# Shaping a minibinder against a VRR-NUC domain protein

Our target was a VRR-NUC domain protein from Lactobacillales, possibly one domain of the full protein: MLSVIIIWRRIKIKSEHEIQTEILLALSRHDCTVCRSNAGKIKTDDGRRIMLFPRGWPDITGFEHHSGKMILIEVKNERGKLRDDQKRFAKFIKQYPVLYGVCRSVDDALKIIGGK

Our starting design was a minibinder of 64 residues: QFSVEAMKNFLDIVISFMIGEAKREGIDELVEKLKSLREELKKAKSAEEVFRIIREFDRELAKY

Structure prediction before any mutation:
Amino acid sequence: MLSVIIIWRRIKIKSEHEIQTEILLALSRHDCTVCRSNAGKIKTDDGRRIMLFPRGWPDITGFEHHSGKMILIEVKNERGKLRDDQKRFAKFIKQYPVLYGVCRSVDDALKIIGGK
Amino acid sequence: QFSVEAMKNFLDIVISFMIGEAKREGIDELVEKLKSLREELKKAKSAEEVFRIIREFDRELAKY
């Protein structure tokens, strides 16, 4: 039988989507333009597909206004782990002067852009 | 507000990551096409030229 503590921890674990939403809102208040990376997959009125981000690309893409640096954030909840394609992206992106991080909270994301 | 240079930097990173992934999967035709697009991107001077490259990139990926 699961304990009340274990049940309560399961109920309190935020989804990655909830955390993404919180980060998007917080960063938008800090001179950043950010969106969900899958938001670039839409059909035009004529039915054409628009560019998809590659597998392993982070959940959030944007720009920090003062530096012009790209913002790339992979979001994980408390239990989440990087997939292999996400690990390859993390290695790859180190060679670029971008604001990259794996974030589990708003505070993590604020540290990526320099905090406040 | 995006500048042409910000757009080019963004797309260069996307294409460069895809080149690595295409190489890992052994899709040599895609690798060569992506390298060609990256060279075109280096020469692009206007937003219109960058958008043309984005559309071509999207068309090539749709084949796979």

Let's begin with the site. The target's loops presented Met51, Leu52, Phe53, Pro54, Trp57 and Tyr96, its strands added Thr61, Phe63 and Met70, and a helical stretch supplied Arg88, Phe89 and Phe92. The binder met this largely hydrophobic surface mainly through its first and third helices.

Every structure and every verdict on binding here came from computation, with no experiment behind it. A script chose the mutations, and each variant was built on and compared with the best design so far, the incumbent.

## The first helix and the aromatic surface

The first variant combined Val14Trp and Glu21Tyr in the binder's first helix. Val14 had rested against the target's Pro54 and Trp57, while Glu21 had formed a salt bridge with its Arg88. The result was a predicted loss. Trp14 hydrogen-bonded to the backbone of target Leu52, and Tyr21 lay against target Met51 and Pro54. But the salt bridge was gone and binder Phe10 lost contact with target Trp57, costs that may have outweighed the additions.

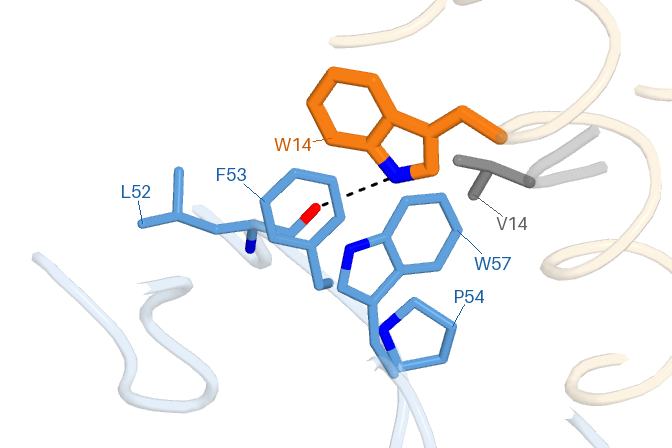
Val14Trp beside target Leu52, Phe53, Pro54 and Trp57, with the old side chain gray, the new one orange and target residues blue. Throughout, dashed lines are the polar contacts of just the one model drawn; some don't hold up in repeat predictions, and the text doesn't count them.

Next came Ile13Ser with Phe17Ile, on the same helix. Ile13 had touched the target's Trp57, Met70, Phe92 and Tyr96, and Phe17 its Pro54, Phe89 and Phe92. Predicted affinity fell sharply, and the binder could not be placed reliably. Shrinking both side chains, and making one polar, probably hollowed out the hydrophobic center of the interface.

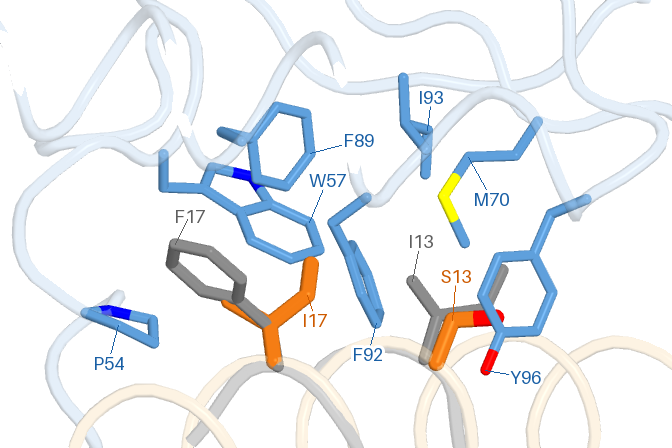
Phe17Ile and Ile13Ser, overlaid on the incumbent's pose, with target Trp57, Met70, Phe89 and Phe92.

Val14Ala with Phe17Val changed two binder residues that had both leaned on target Pro54. This variant underperformed badly in silico. It left no trustworthy complex to inspect, though the shorter side chains plausibly failed to cover the proline and its aromatic neighbors.

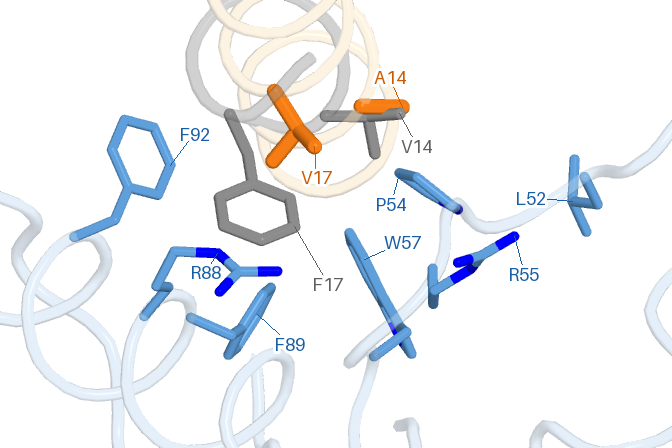
Phe17Val and Val14Ala near target Pro54, Trp57, Phe89 and Phe92.

Phe17Ile then appeared alongside Asp58Asn. Phe17 had sat among the target's rings, while Asp58, on the third helix, had touched target Ile50 and Met51 and hydrogen-bonded to the latter's backbone. The predicted loss was large, and the binding geometry uncertain. Removal of the Phe17 ring was the recurring suspect, although Asn58 may have contributed.

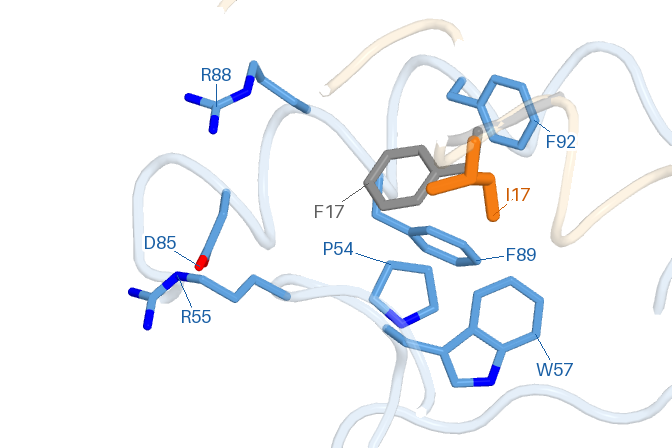
Phe17Ile, overlaid on the incumbent's pose, among target Pro54, Phe89 and Phe92.

Now consider Ala6Leu and Arg24Tyr, toward opposite ends of the first helix. Ala6 had made no lasting contact, and Arg24 had lain against target Arg88, positive charge beside positive charge. Predicted affinity was essentially unchanged, so the starting design stayed. Leu6 reached target Phe63, and Tyr24 kept the contact with Arg88 without the like charge. Those contacts did not explain why nothing was gained.

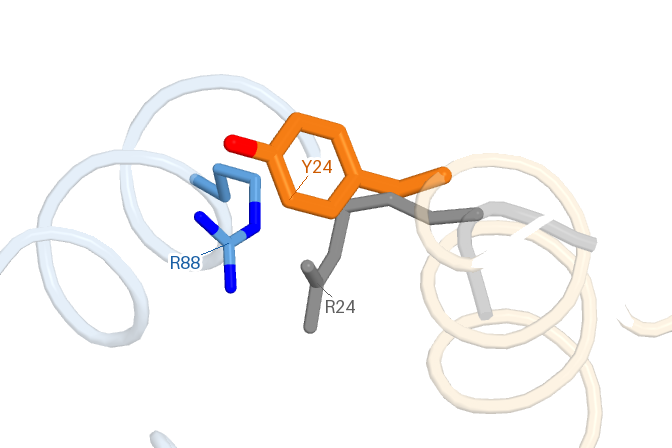
Arg24Tyr next to target Arg88.

## The Leu52 loop and the surface around Phe92

The next variant carried Asp12His and Val14Lys. Asp12, on the first helix, had no regular partner, and Val14 still rested on target Pro54 and Trp57. It outperformed the starting design in silico and became the incumbent, with both mutations carried forward. His12 only grazed target Tyr96. Lys14 lay along target Phe53 and Trp57 and hydrogen-bonded to the Leu52 backbone, although binder Asp58 lost its bond to target Met51. Lysine may have suited this spot because its flexible carbon chain can cover rings while its tip donates a hydrogen bond.

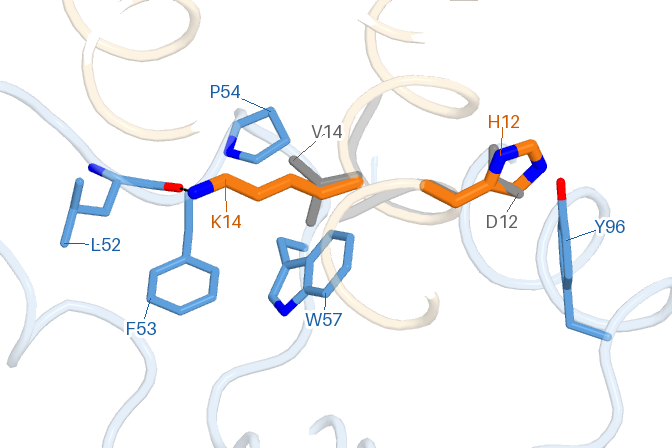
Val14Lys and Asp12His with target Leu52, Phe53, Trp57 and Tyr96.

Ser16Ile and Arg59Met followed. Ser16, on the first helix, had sat against target Phe92, and Arg59, on the third, had just brushed target Arg48. Predicted affinity dropped steeply. Ile16 still met Phe92, Met59 found no stable partner, and binder Asp58 picked up contact with target Met51. Crowding by the branched isoleucine was possible, but the contacts gave no clear cause.

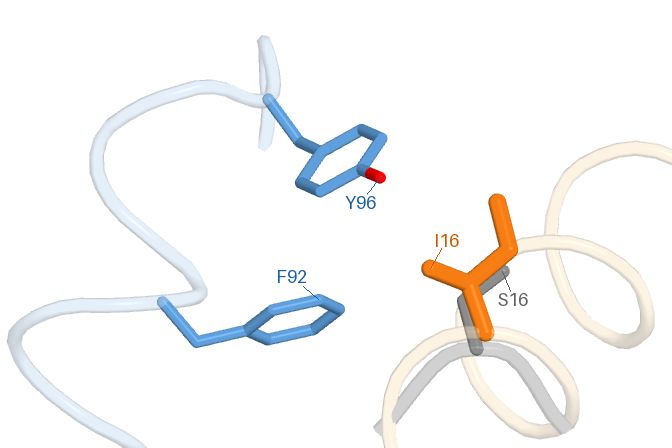
Ser16Ile beside target Phe92 and Tyr96.

Gln1Phe with Lys14Val altered the binder's first residue, which had no settled contact, and the lysine bonded to target Leu52. This pair brought a predicted loss. Phe1 skimmed target Thr33 and Phe63, while Val14 returned to target Pro54 and Trp57. Valine's side chain cannot form a hydrogen bond, which offered a likely explanation.

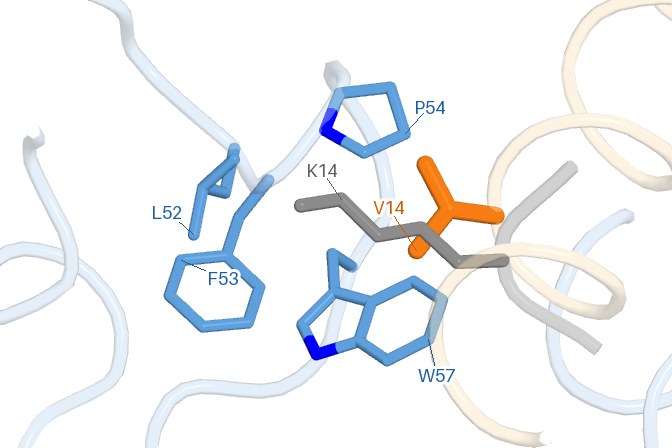
Lys14Val against target Leu52, Phe53, Pro54 and Trp57.

What about Lys14Val together with Phe17Ile? The lysine had engaged the target's Leu52 loop, and the phenylalanine its Pro54, Phe89 and Phe92. The variant fell far below the incumbent in silico, with no dependable placement. Since other designs with Val14 had docked, I would attribute that mostly to the missing ring.

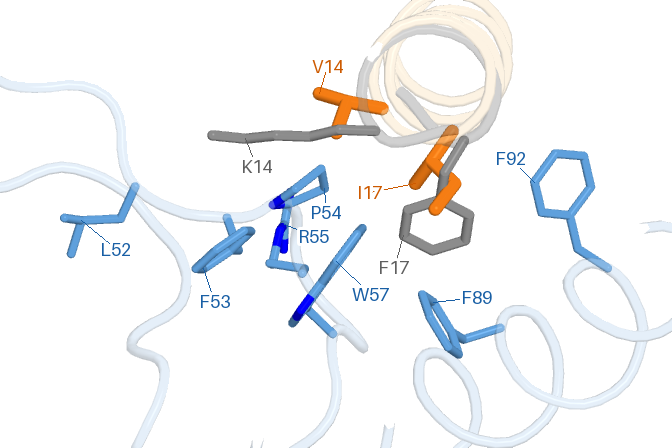
Phe17Ile and Lys14Val with target Leu52, Pro54, Trp57, Phe89 and Phe92.

Glu21Tyr and Arg59Tyr replaced the binder's salt-bridge partner for target Arg88 and its glancing contact with target Arg48. A large predicted loss followed. Neither tyrosine held on to the target. Both variants containing Glu21Tyr had now underperformed, suggesting that the charge pair mattered, though neither tested it alone.

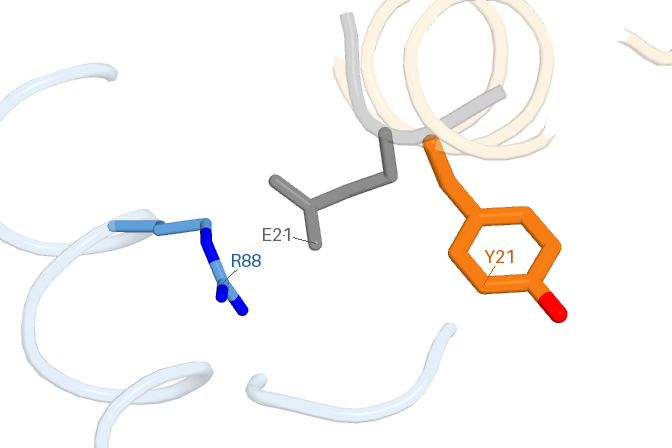
Glu21Tyr and target Arg88.

Then came Ile13Gly with Phe17Val. In this incumbent, Ile13 had contacted target Trp57, Phe92 and Tyr96, with Phe17 also leaning on Phe92. Predicted affinity plunged, and no convincing complex emerged. Much hydrophobic bulk had been removed, and glycine may also have loosened the helix.

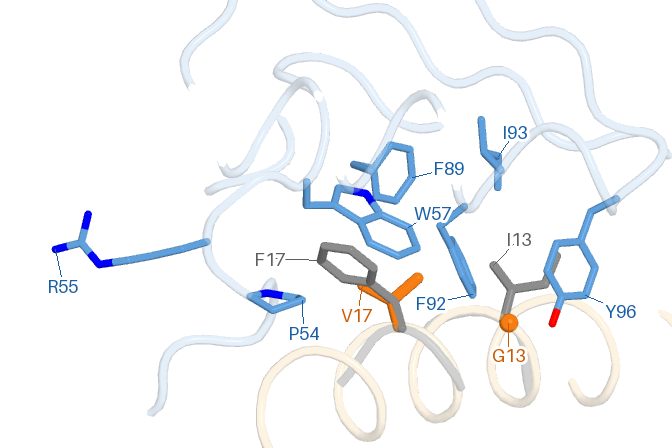
Phe17Val and Ile13Gly, overlaid on the incumbent's pose, near target Trp57, Phe89, Phe92 and Tyr96.

Ile13Met with Arg24Tyr changed that same isoleucine among the target's aromatics, plus the arginine beside target Arg88. The variant underperformed by a wide margin in silico. Yet Met13 kept the isoleucine's partners and added target Met70, while Tyr24 stayed against Arg88. Because Arg24Tyr had been part of a neutral pair, suspicion fell on methionine, perhaps for its greater flexibility. The contacts alone did not account for the loss.

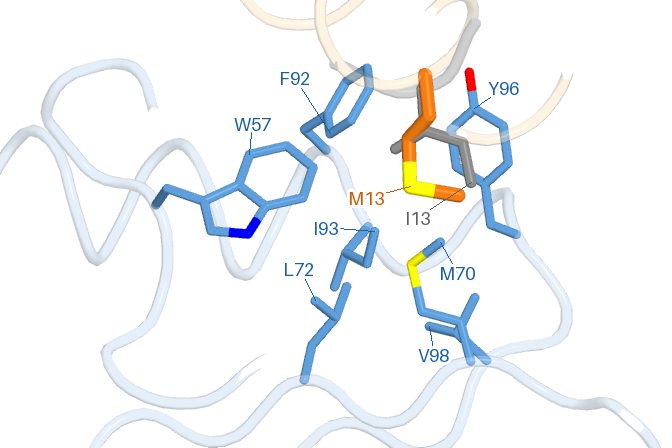
Ile13Met among target Trp57, Met70, Phe92 and Tyr96.

## The first and third helices along the Met51 loop

Phe57Tyr and Leu61Val both lay on the third helix. Phe57 had no persistent contact in this incumbent, and Leu61 only brushed target Met51. Predicted affinity rose, and both mutations entered the new incumbent. Tyr57 lightly touched target Leu52 and Pro54, while Val61 made no consistent contact. Such faint interactions left the gain unexplained, and neither mutation could claim it alone.

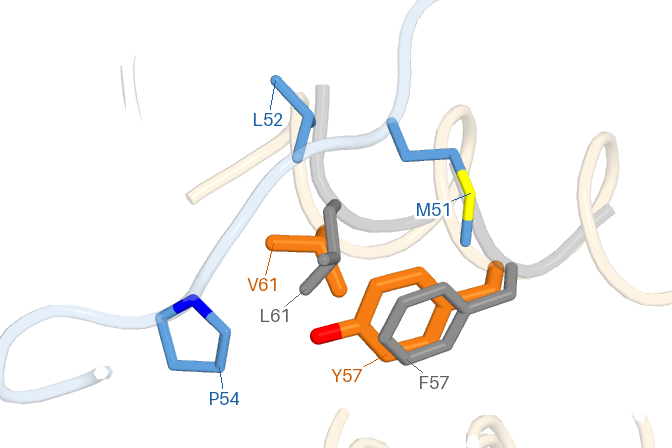
Leu61Val and Phe57Tyr near target Met51, Leu52 and Pro54.

Back on the first helix, Lys14Gly was paired with Phe17Val. Lys14 had bonded to target Leu52 and covered Phe53, Pro54 and Trp57, and Phe17 had spanned target Pro54, Phe89 and Phe92. The predicted loss was severe, with no reliable binding arrangement. Stripping back neighboring turns of the helix probably left too little to grip the loop.

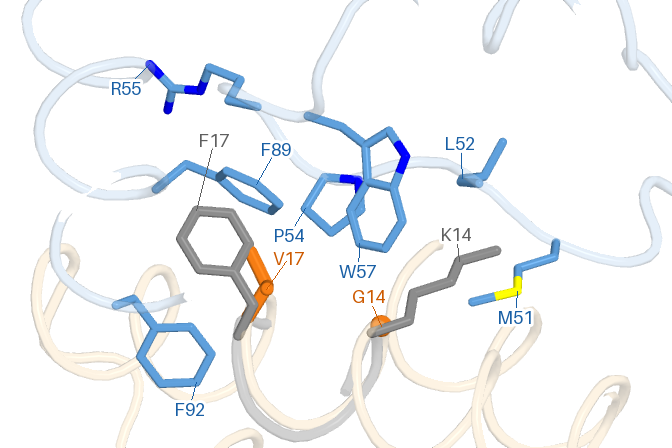
Phe17Val and Lys14Gly with target Leu52, Pro54, Trp57, Phe89 and Phe92.

Ile27Leu, in a binder loop, came with Ile54Gln, on the third helix. Neither isoleucine had steadily touched the target in this incumbent. The variant delivered a predicted gain and took over, keeping both mutations. Leu27 remained without a partner, whereas Gln54 settled against target Met51. Glutamine's reach and polar tip may have suited this edge of the interface, though an indirect effect of Leu27 remained possible.

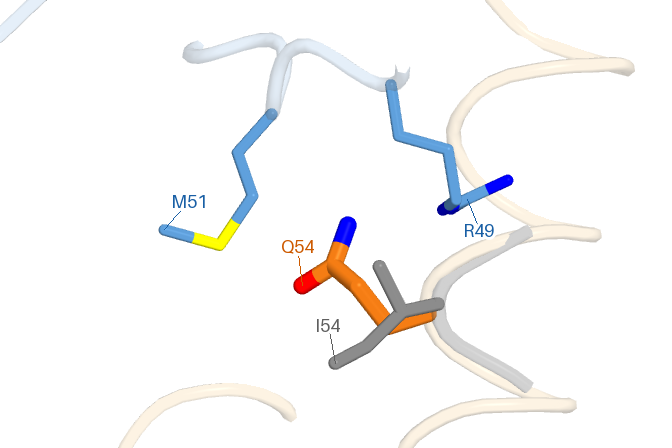
Ile54Gln beside target Arg49 and Met51.

Lys14Val and Val61Leu restored two starting residues. Lys14 had retained its bond to target Leu52, and Val61 by now grazed target Lys41 and Leu52. Predicted affinity fell. Leu61 scarcely met Leu52, and Val14 kept target Pro54 and Trp57 but lacked the hydrogen bond and the Phe53 contact. Binder Phe10 also lost target Trp57. The pattern again suggested a contribution from lysine.

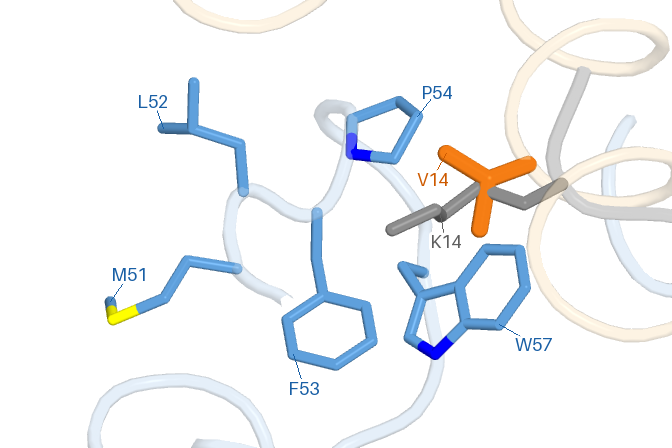
Lys14Val with target Leu52, Phe53, Pro54 and Trp57.

Lys14Tyr and Val61Gln changed the same positions, one engaged with the target's Leu52 loop and the other only skimming it. In silico, this variant greatly underperformed the incumbent. Tyr14 preserved the backbone hydrogen bond and lay against target Leu52, Phe53, Pro54 and Trp57, while Gln61 brushed target Arg49, Ile50 and Met51. As with tryptophan earlier, making the bond was not enough. A rigid ring may have fitted poorly here, although both aromatics came with a second mutation.

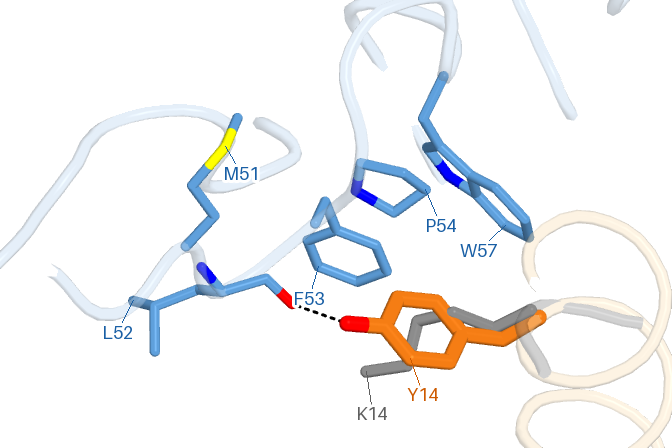
Lys14Tyr against target Leu52, Phe53, Pro54 and Trp57.

## The whole interface

The best design overall carried Asp12His, Val14Lys, Ile27Leu, Ile54Gln, Phe57Tyr and Leu61Val: QFSVEAMKNFLHIKISFMIGEAKREGLDELVEKLKSLREELKKAKSAEEVFRIQREYDREVAKY

It far outperformed the starting design in silico, and its interface was predicted with confidence.

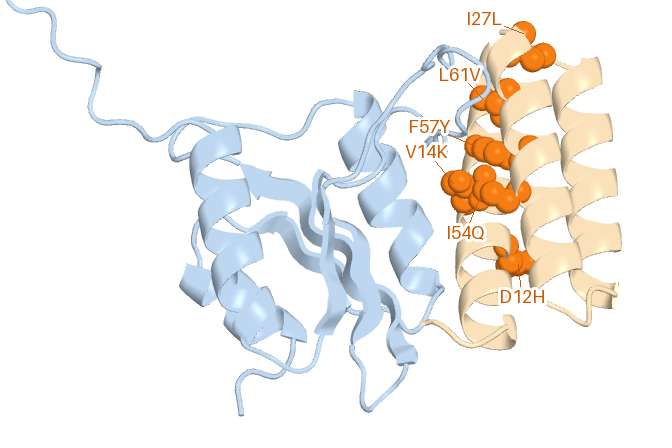
The final complex, with the target pale blue, the binder pale orange and side chains that differ from the start as orange spheres.

So what did this target want from a binder? The predictions favored a hydrophobic face on the first helix, with an aromatic ring at position 17 against target Pro54, Phe89 and Phe92, and isoleucine at 13 against target Trp57, Phe92 and Tyr96. Binder Phe10 and Phe2 extended that face toward target Phe63, though neither was varied. Around this center, the favored choices were a flexible lysine at 14 reaching the target's Leu52 backbone, a small serine at 16, and a negatively charged glutamate at 21 facing target Arg88.

On the third helix, the favored design placed Gln54 against target Met51 and had Asp58 hydrogen-bonding to the backbone of target Leu52, with Tyr57 and Val61 in less obvious roles. Beyond the helix, the backbone of binder Tyr64 hydrogen-bonded to target Lys41.

Because mutations always came in pairs, each preference remained an inference. The predictions argued most consistently against replacing Phe17 with a smaller aliphatic residue. They also disfavored variants that replaced Ile13, enlarged Ser16, gave up the Glu21 salt bridge, or put a short or aromatic side chain at 14 where lysine could sit.